Fitting a nanobody to a four-helix bundle

A helical surface that mixes small hydrophobic side chains with charged ones sets a binder two tasks: covering the nonpolar patches while leaving each charge either a partner or access to water. The target here, a four-helix bundle protein from a Bacteroidota bacterium, presents such a surface. All structures are computed, as is every judgment that a change strengthens, weakens or preserves binding; nothing is measured.

Target sequence: MEKQQRSQQLIDRAKEQAIAVINLADALPVTRSADVMARQIIRSAASVGANYRAACRARSHAEFVSKMHDVQEEADETQYWLELLFRKGYIERAVYDVIAKEASELTAIFTASYTTARKNRV

Starting nanobody: QVQLVESGGGLVQAGDSLRLSCAASGLTDNVLFMGWFRQAPGREREFVASILWSSGRTYGTDSVKGRFAISRDNAKNTMYLQMNSLKPEDTAVYYCAAVLRLLRLGLETYWGQGTQVTVSS

Predicted structure:
Amino acid sequence: MEKQQRSQQLIDRAKEQAIAVINLADALPVTRSADVMARQIIRSAASVGANYRAACRARSHAEFVSKMHDVQEEADETQYWLELLFRKGYIERAVYDVIAKEASELTAIFTASYTTARKNRV
Amino acid sequence: QVQLVESGGGLVQAGDSLRLSCAASGLTDNVLFMGWFRQAPGREREFVASILWSSGRTYGTDSVKGRFAISRDNAKNTMYLQMNSLKPEDTAVYYCAAVLRLLRLGLETYWGQGTQVTVSS
Repeated sequence: MEKQQRSQQLIDRAKEQAIAVINLADALPVTRSADVMARQIIRSAASVGANYRAACRARSHAEFVSKMHDVQEEADETQYWLELLFRKGYIERAVYDVIAKEASELTAIFTASYTTARKNRV
Repeated sequence: QVQLVESGGGLVQAGDSLRLSCAASGLTDNVLFMGWFRQAPGREREFVASILWSSGRTYGTDSVKGRFAISRDNAKNTMYLQMNSLKPEDTAVYYCAAVLRLLRLGLETYWGQGTQVTVSS
């Protein structure tokens, strides 16, 4: 697959995950803790795709490595908030299992990309 | 009213294939995802595979990767699970699930009644 096509597919995939997370967050109960966690998870999930898109447009390898570091951190943070929502009882296990699976796969992909980019750093 | 009806289960030999179907009625544009779960005797229900309804992107648990494929037919509001290279450990009741975002009720999970899959060695 051409590099440009692979990058766009991953941008789209991260956006799809962010939309799924937003829909989940909008369905949370109206409580102070749910409001705080909803804000955090929406920010982190949306940031994954936004930072990855920015990384794909980096003007230097150093900028790419820096942006990819942010991408993998935001992806991992999204997993953290999903786990908290589940353990707090705000989302049921069936919902958690589906959304967390994709969050974990994206984290693995972006961590691997970051590790490779960092290794190639001067 | 959302209703999910599974079909396609049965008794098969190890190495055989089965195709499960989940016919959905009453779905709205607010479907977040649909998926397959399974429950073996004495075990908790576990995730098998899912499909994000807006895009058709699919996911599967590690134990079924490469053997099971989830798909959909939007014209028929039907989800499928193609199960290949079946093993005795795949024996379970398979449940179809749909997760909808309902305006005033939050997320709602709808379950089918289940279809038995039995794989003999």

Numbering is sequential along each chain, with no antibody scheme. In the starting model, binder F33, F37, F47, S50, V99 and W111 cover target A94, V95 and V98. CDR2 reaches charged residues on the target helices, and CDR3 lies near target N23 to A27. Each design is built on and compared with the best so far, called the reference.

The first design carries L32Y in CDR1 with S55H and Y59H in CDR2. Binder L32 rests on target A20, S55 hydrogen-bonds to target E16, and Y59 lies against target K101 and hydrogen-bonds to E102. Following these substitutions, the binder is predicted to bind more tightly, and it becomes the reference. Y32 and H55 keep the old contacts, H59 hydrogen-bonds to target E105 as well as E102, and binder R57 gains a salt bridge to target E102. Better pairing with these carboxylates may help, though no substitution is tested alone.

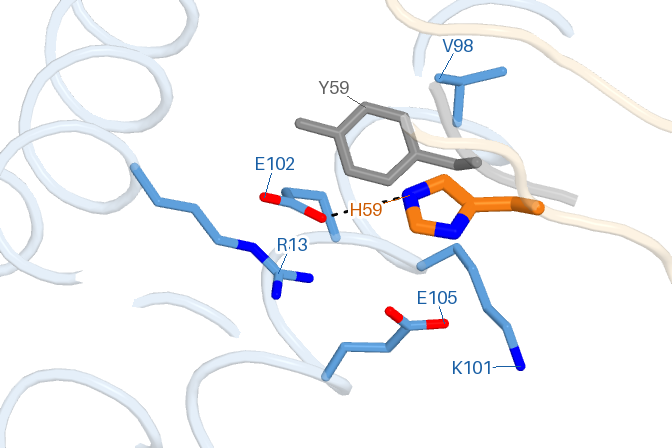
Y59H near target K101, E102 and E105, with the old side chain gray, the new one orange and target residues blue. Dashes in these pictures mark polar contacts in a single prediction; some don't hold up in repeat predictions, and the text doesn't count them.

Next come S54L and G106L. Binder S54 hydrogen-bonds to target E16, while G106 in CDR3 grazes target N23 and A27. With this pair, computed binding is sharply down against the reference. L54 has no stable partner, L106 only brushes target A27, and binder Y32 moves from target A20 to N23. Leucine cannot replace a hydroxyl and allows fewer backbone shapes than glycine, so either change could contribute.

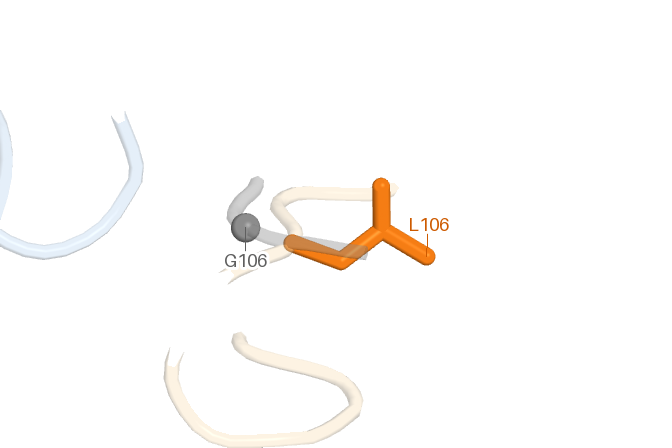
G106L, with the old binder overlaid on the new pose.

F33M and T109N alter a CDR1 ring that sits on target V98 and a CDR3 hydroxyl that hydrogen-bonds to target E92. Given both, the variant is expected to fall far short of the reference. It cannot be placed reliably on the target, so no contacts explain the loss. Flexible methionine may be a poor substitute for the rigid ring.

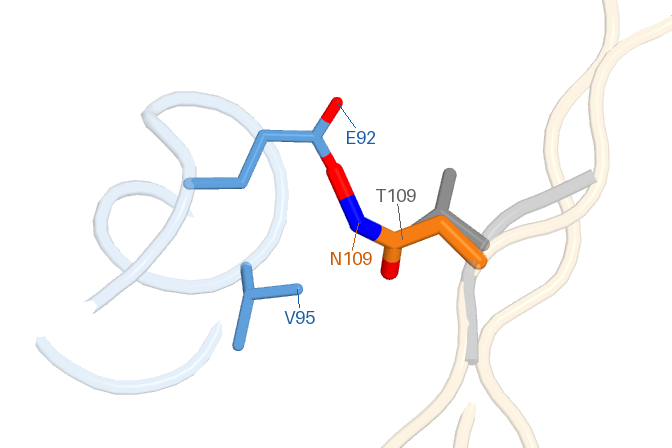
T109N beside target E92 and V95.

H59Y restores tyrosine where histidine hydrogen-bonds to target E102 and E105, and V99W enlarges a CDR3 residue touching target V95. Their predicted effect is to weaken binding. Y59 lacks the hydrogen bond to target E105, while W99 extends to target A20 and I99. The wider contact does not rescue the design; the missing bond or the bulk of the indole could be responsible.

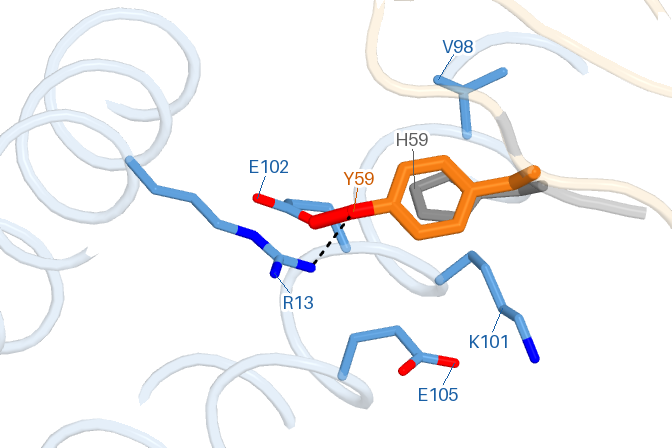
H59Y near target K101, E102 and E105.

Y32L, L52R and R57K go in together. Binder Y32 touches target A20, L52 in CDR2 touches target E102, and R57 lies against target R13 while pairing with E102. Modeling suggests that the binder loses affinity. L32 moves to target N23, R52 hydrogen-bonds to target Q17 and the V98 backbone, and K57 stays near target R13 without the salt bridge. The new bonds may not repay the cost of bringing another charge out of water.

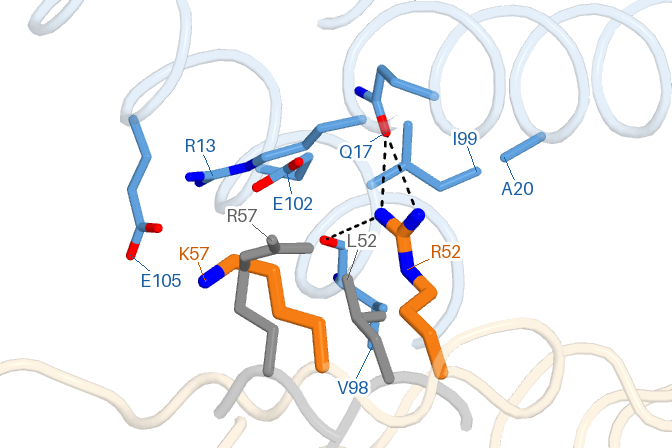
R57K and L52R among target R13, Q17, V98 and E102.

F33P and S50D replace CDR1 and CDR2 side chains that both lean on target V98. Following these substitutions, the binder is predicted to bind far less tightly, and no dependable bound arrangement emerges. Proline removes the aromatic ring and constrains the backbone, while aspartate would put a charge against valine. Either is a plausible cause.

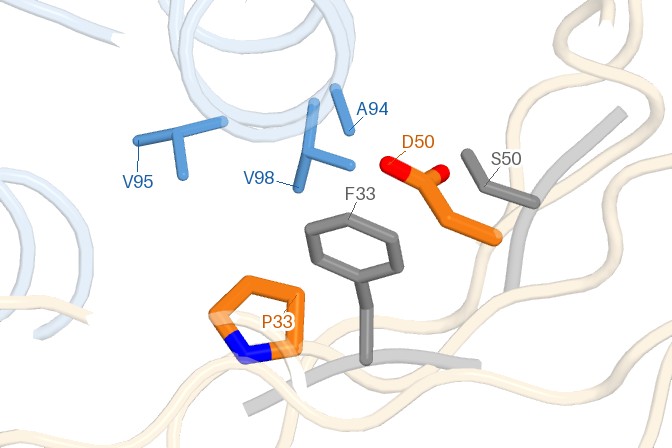
F33P and S50D with target A94, V95 and V98.

Y32D is paired with V99W, changing the binder's contacts with target A20 and V95 respectively. Computed binding is down against the reference. The binder shifts, D32 only skims target N23, and W99 stays on target V95. Both designs containing V99W lose ground, which hints that tryptophan is too large here, although exchanging a ring for a charge at binder position 32 could also explain this result.

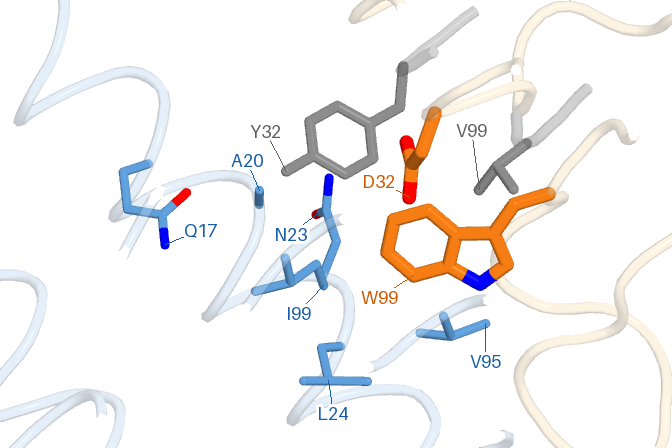
V99W and Y32D near target A20, N23 and V95.

S54N and R57W change the serine bonded to target E16 and the arginine between target R13 and E102. Given these, the variant is expected to roughly equal the reference, which is retained. N54 makes no lasting contact, and W57 lies against target R13. Relief of the repulsion between arginines may offset the lost hydrogen bond and salt bridge, or those interactions may simply be worth little.

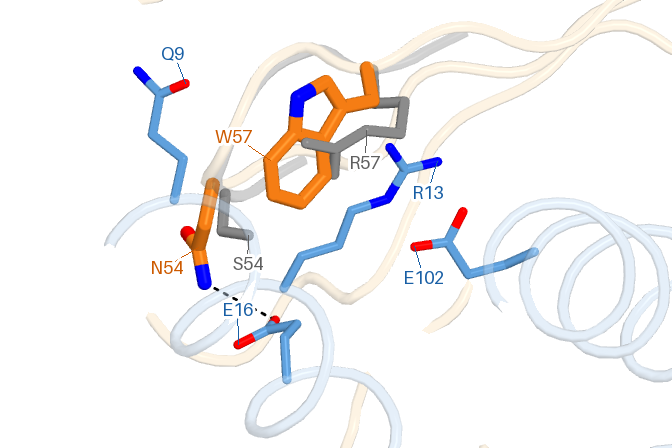
R57W and S54N with target R13, E16 and E102.

F33V shrinks the side chain on target V98, and G106L adds bulk where the binder skims target N23 and A27. In the prediction, they weaken binding greatly. The model finds no trustworthy placement. Both positions have been changed in earlier large losses, so lost ring packing and a restricted CDR3 backbone remain competing explanations.

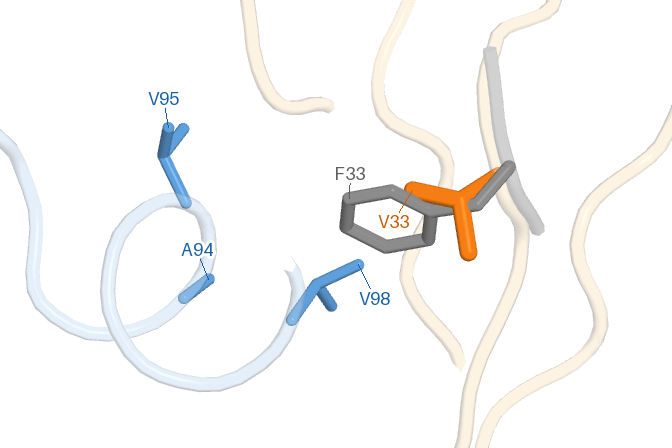
F33V beside target A94, V95 and V98.

F33R and H55P replace the ring on target V98 and the histidine that hydrogen-bonds to target E16. Modeling suggests a large loss of affinity, with the binder's position left uncertain. A charged group probably suits the valine patch poorly, and proline may also distort CDR2.

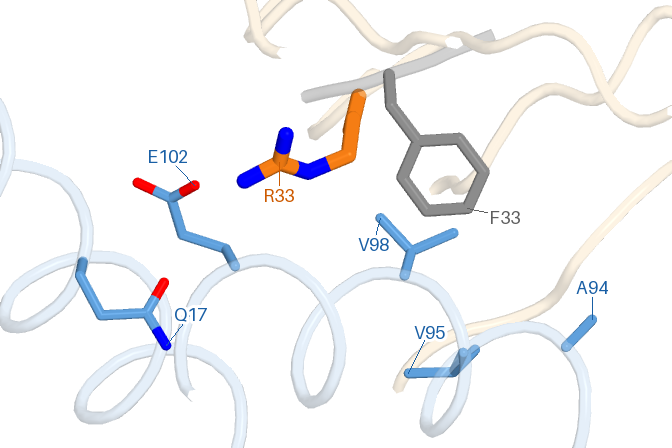
F33R near target V95, V98 and E102.

In CDR3, L107I and T109R alter a contact with target L24 and a hydrogen bond to target E92. Following these substitutions, the binder is predicted to bind about as tightly as the reference, and neither is kept. I107 touches target L24 and V95, and R109 forms a salt bridge with target E92. Water competes well for exposed charges, which may be why the new ion pair brings no evident gain.

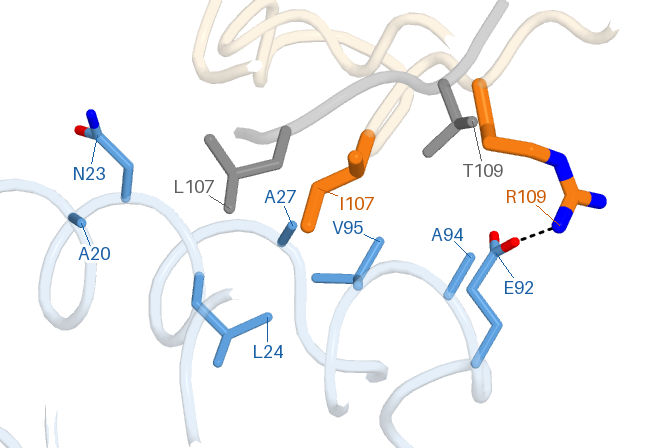
L107I and T109R with target L24, E92 and V95.

F33V returns alongside L105M and L107W. Binder F33 rests on target V98, L105 brushes target A27, and L107 meets target L24. Computed binding is far below the reference, and there is no reliable complex to inspect. Tryptophan could crowd the interface, but replacement of F33 is the feature shared by every design so far that cannot be placed.

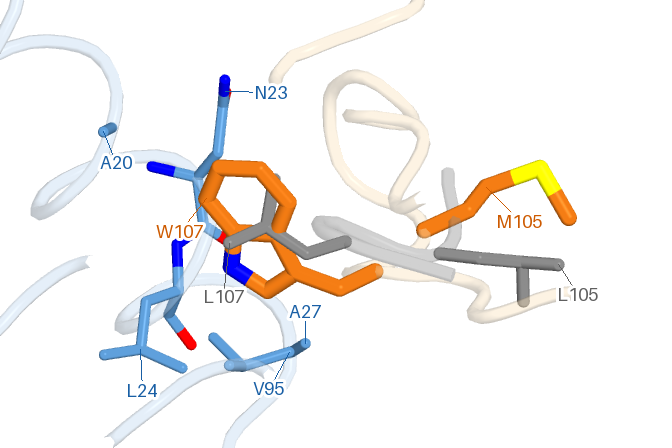
L107W and L105M, overlaid on the earlier pose, near target L24, A27 and V95.

L52M changes the CDR2 leucine against target E102, and L102Y changes a CDR3 residue with no consistent target contact. Given this pair, the variant is expected to surpass the reference by a wide margin, and it takes over that role. The binder repositions: M52 meets target A20, while Y102 only grazes target A27. Binder Y32 gains a hydrogen bond to the target A20 backbone and contact with L24, and binder R57 trades target E102 for E16. The benefit seems to come from reseating the interface, though it cannot be assigned to either substitution.

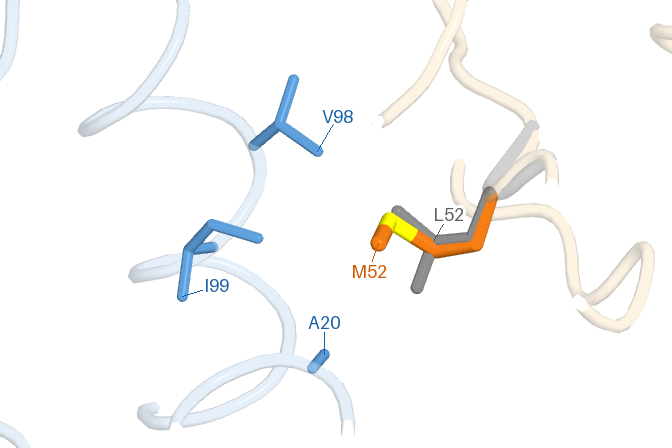
L52M near target A20, V98 and I99, with the old binder overlaid on the new pose.

Y102R and L105V follow. Binder Y102 lightly touches target A27, and the L105 backbone hydrogen-bonds to that residue's backbone. Their predicted effect is weaker binding. The binder shifts, V105 lacks the backbone bond, and Y32 gives up target L24 and the A20 backbone for Q17. Valine branches close to the main chain and may disfavor the loop shape needed here, although the arginine could also move the loop.

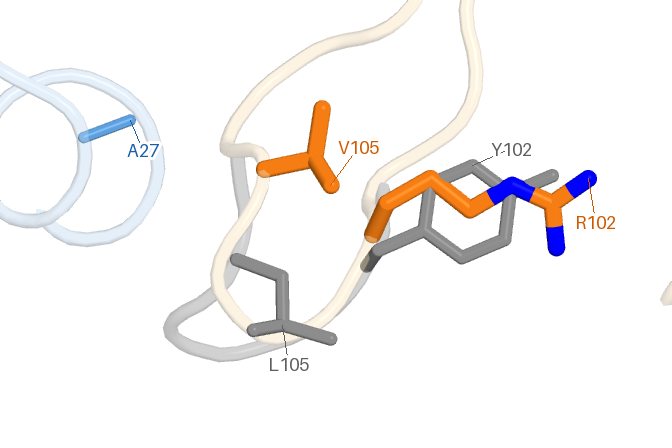
L105V and Y102R beside target A27, with the old binder overlaid on the new pose.

H55S restores the starting serine against target E16. R101A truncates a CDR3 arginine that touches target N23 and A27 and hydrogen-bonds to the N23 backbone. Modeling suggests that the binder gains affinity, and both substitutions enter the reference. S55 still meets target E16, while A101 scarcely reaches target A27. These contacts do not explain the gain; smaller side chains may let the loops settle with less strain.

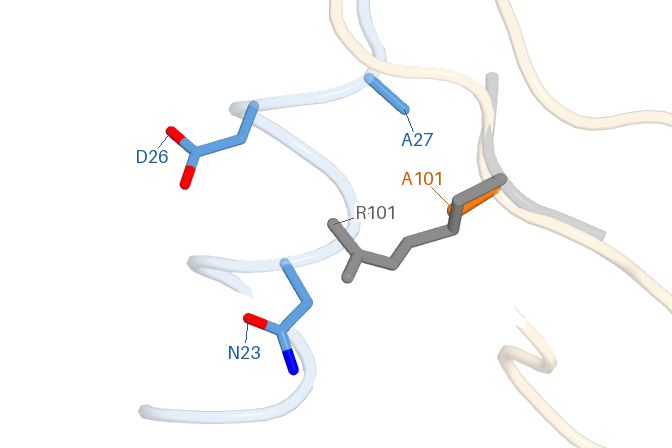
R101A near target N23, D26 and A27.

S54T, A101F and L107F each add bulk. Binder S54 skims target I19 and N23, A101 skims target A27, and L107 rests on target A27 and V95. Following these substitutions, the binder is predicted to bind less tightly. Both phenylalanines reach target N23, and F107 also covers target L24 and V95. Binder Y32 loses target N23, L24 and its bond to the A20 backbone, suggesting that the new rings displace a better-placed one.

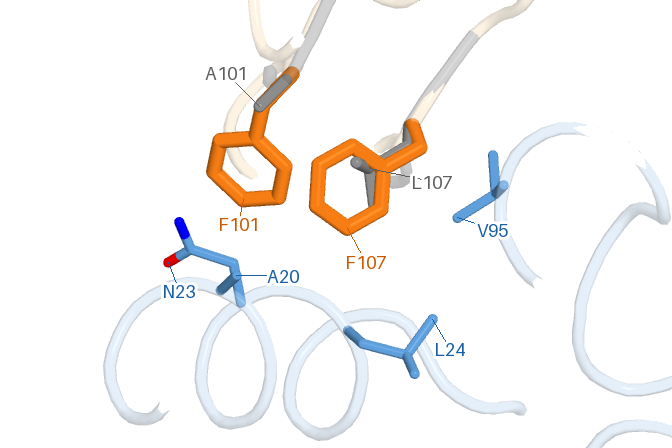
L107F and A101F near target N23, L24 and V95, with the old binder overlaid on the new pose.

F33M and R57H replace the ring spanning target V95 and V98 and the arginine that touches target R13 and pairs with E16. Computed binding is sharply down against the reference. In a shifted complex, M33 keeps only target V98, and H57 hydrogen-bonds to target R13 and E105 but lacks the salt bridge. Binder Y32 again loses its hold around target A20 to L24. Poorer coverage of the valines would fit the other F33 results, though R57H may contribute.

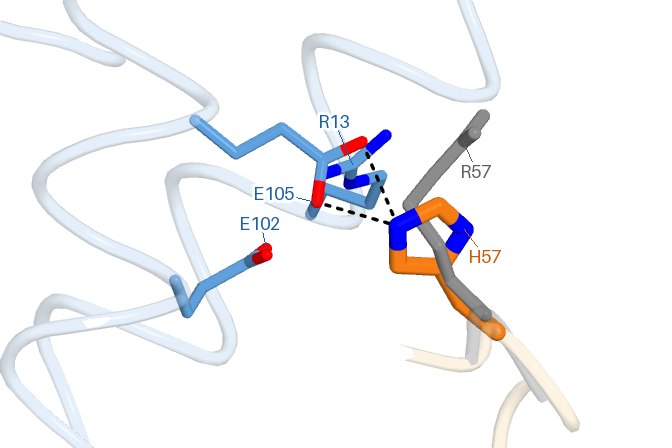
R57H near target R13, E102 and E105, with the old binder overlaid on the new pose.

The best design overall is the one made by H55S and R101A, and it is predicted to bind far better than the start. It carries L32Y, L52M, Y59H, R101A and L102Y, with position 55 back at serine.

Final sequence: QVQLVESGGGLVQAGDSLRLSCAASGLTDNVYFMGWFRQAPGREREFVASIMWSSGRTHGTDSVKGRFAISRDNAKNTMYLQMNSLKPEDTAVYYCAAVLAYLRLGLETYWGQGTQVTVSS

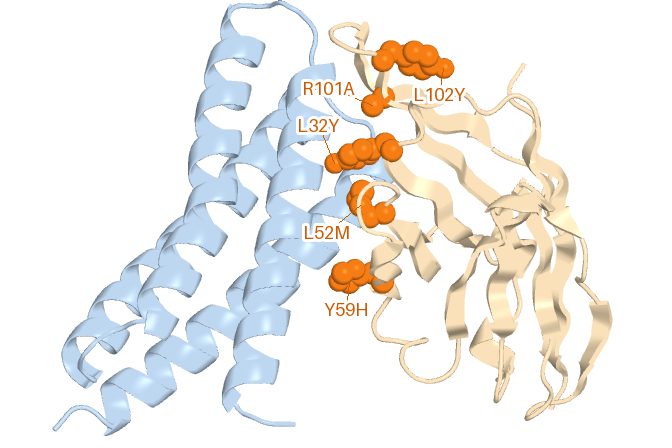
The final complex, with the target pale blue, the binder pale orange and side chains that differ from the start as orange spheres.

The predictions favor a largely hydrophobic cover over target A94, V95 and V98, supplied by binder F33, S50 and V99 with framework F37, F47 and W111. Phenylalanine at binder position 33 is the clearest preference: every design replacing it fares far worse, although each also carries other changes. On the neighboring helix, they favor methionine at binder position 52 against target A20, and tyrosine at 32, which covers target A20, N23 and L24 while hydrogen-bonding to the backbone.

Around this center, the favored design pairs binder H59 with target E102, R57 with target E16, D62 with target K101, K65 with target E105 and T109 with target E92. Its CDR3 has a small residue at 101 and uses the backbone of residues 104 to 106 to hydrogen-bond with the target backbone around D26 and A27.

The predictions argue against charge or proline facing the target's valine patch, and against tryptophan at binder position 99, leucine in place of G106, or added rings that compete with Y32, all judged from combined substitutions. They favor side chains that let the loops sit well on the helices over those that merely touch more of the target.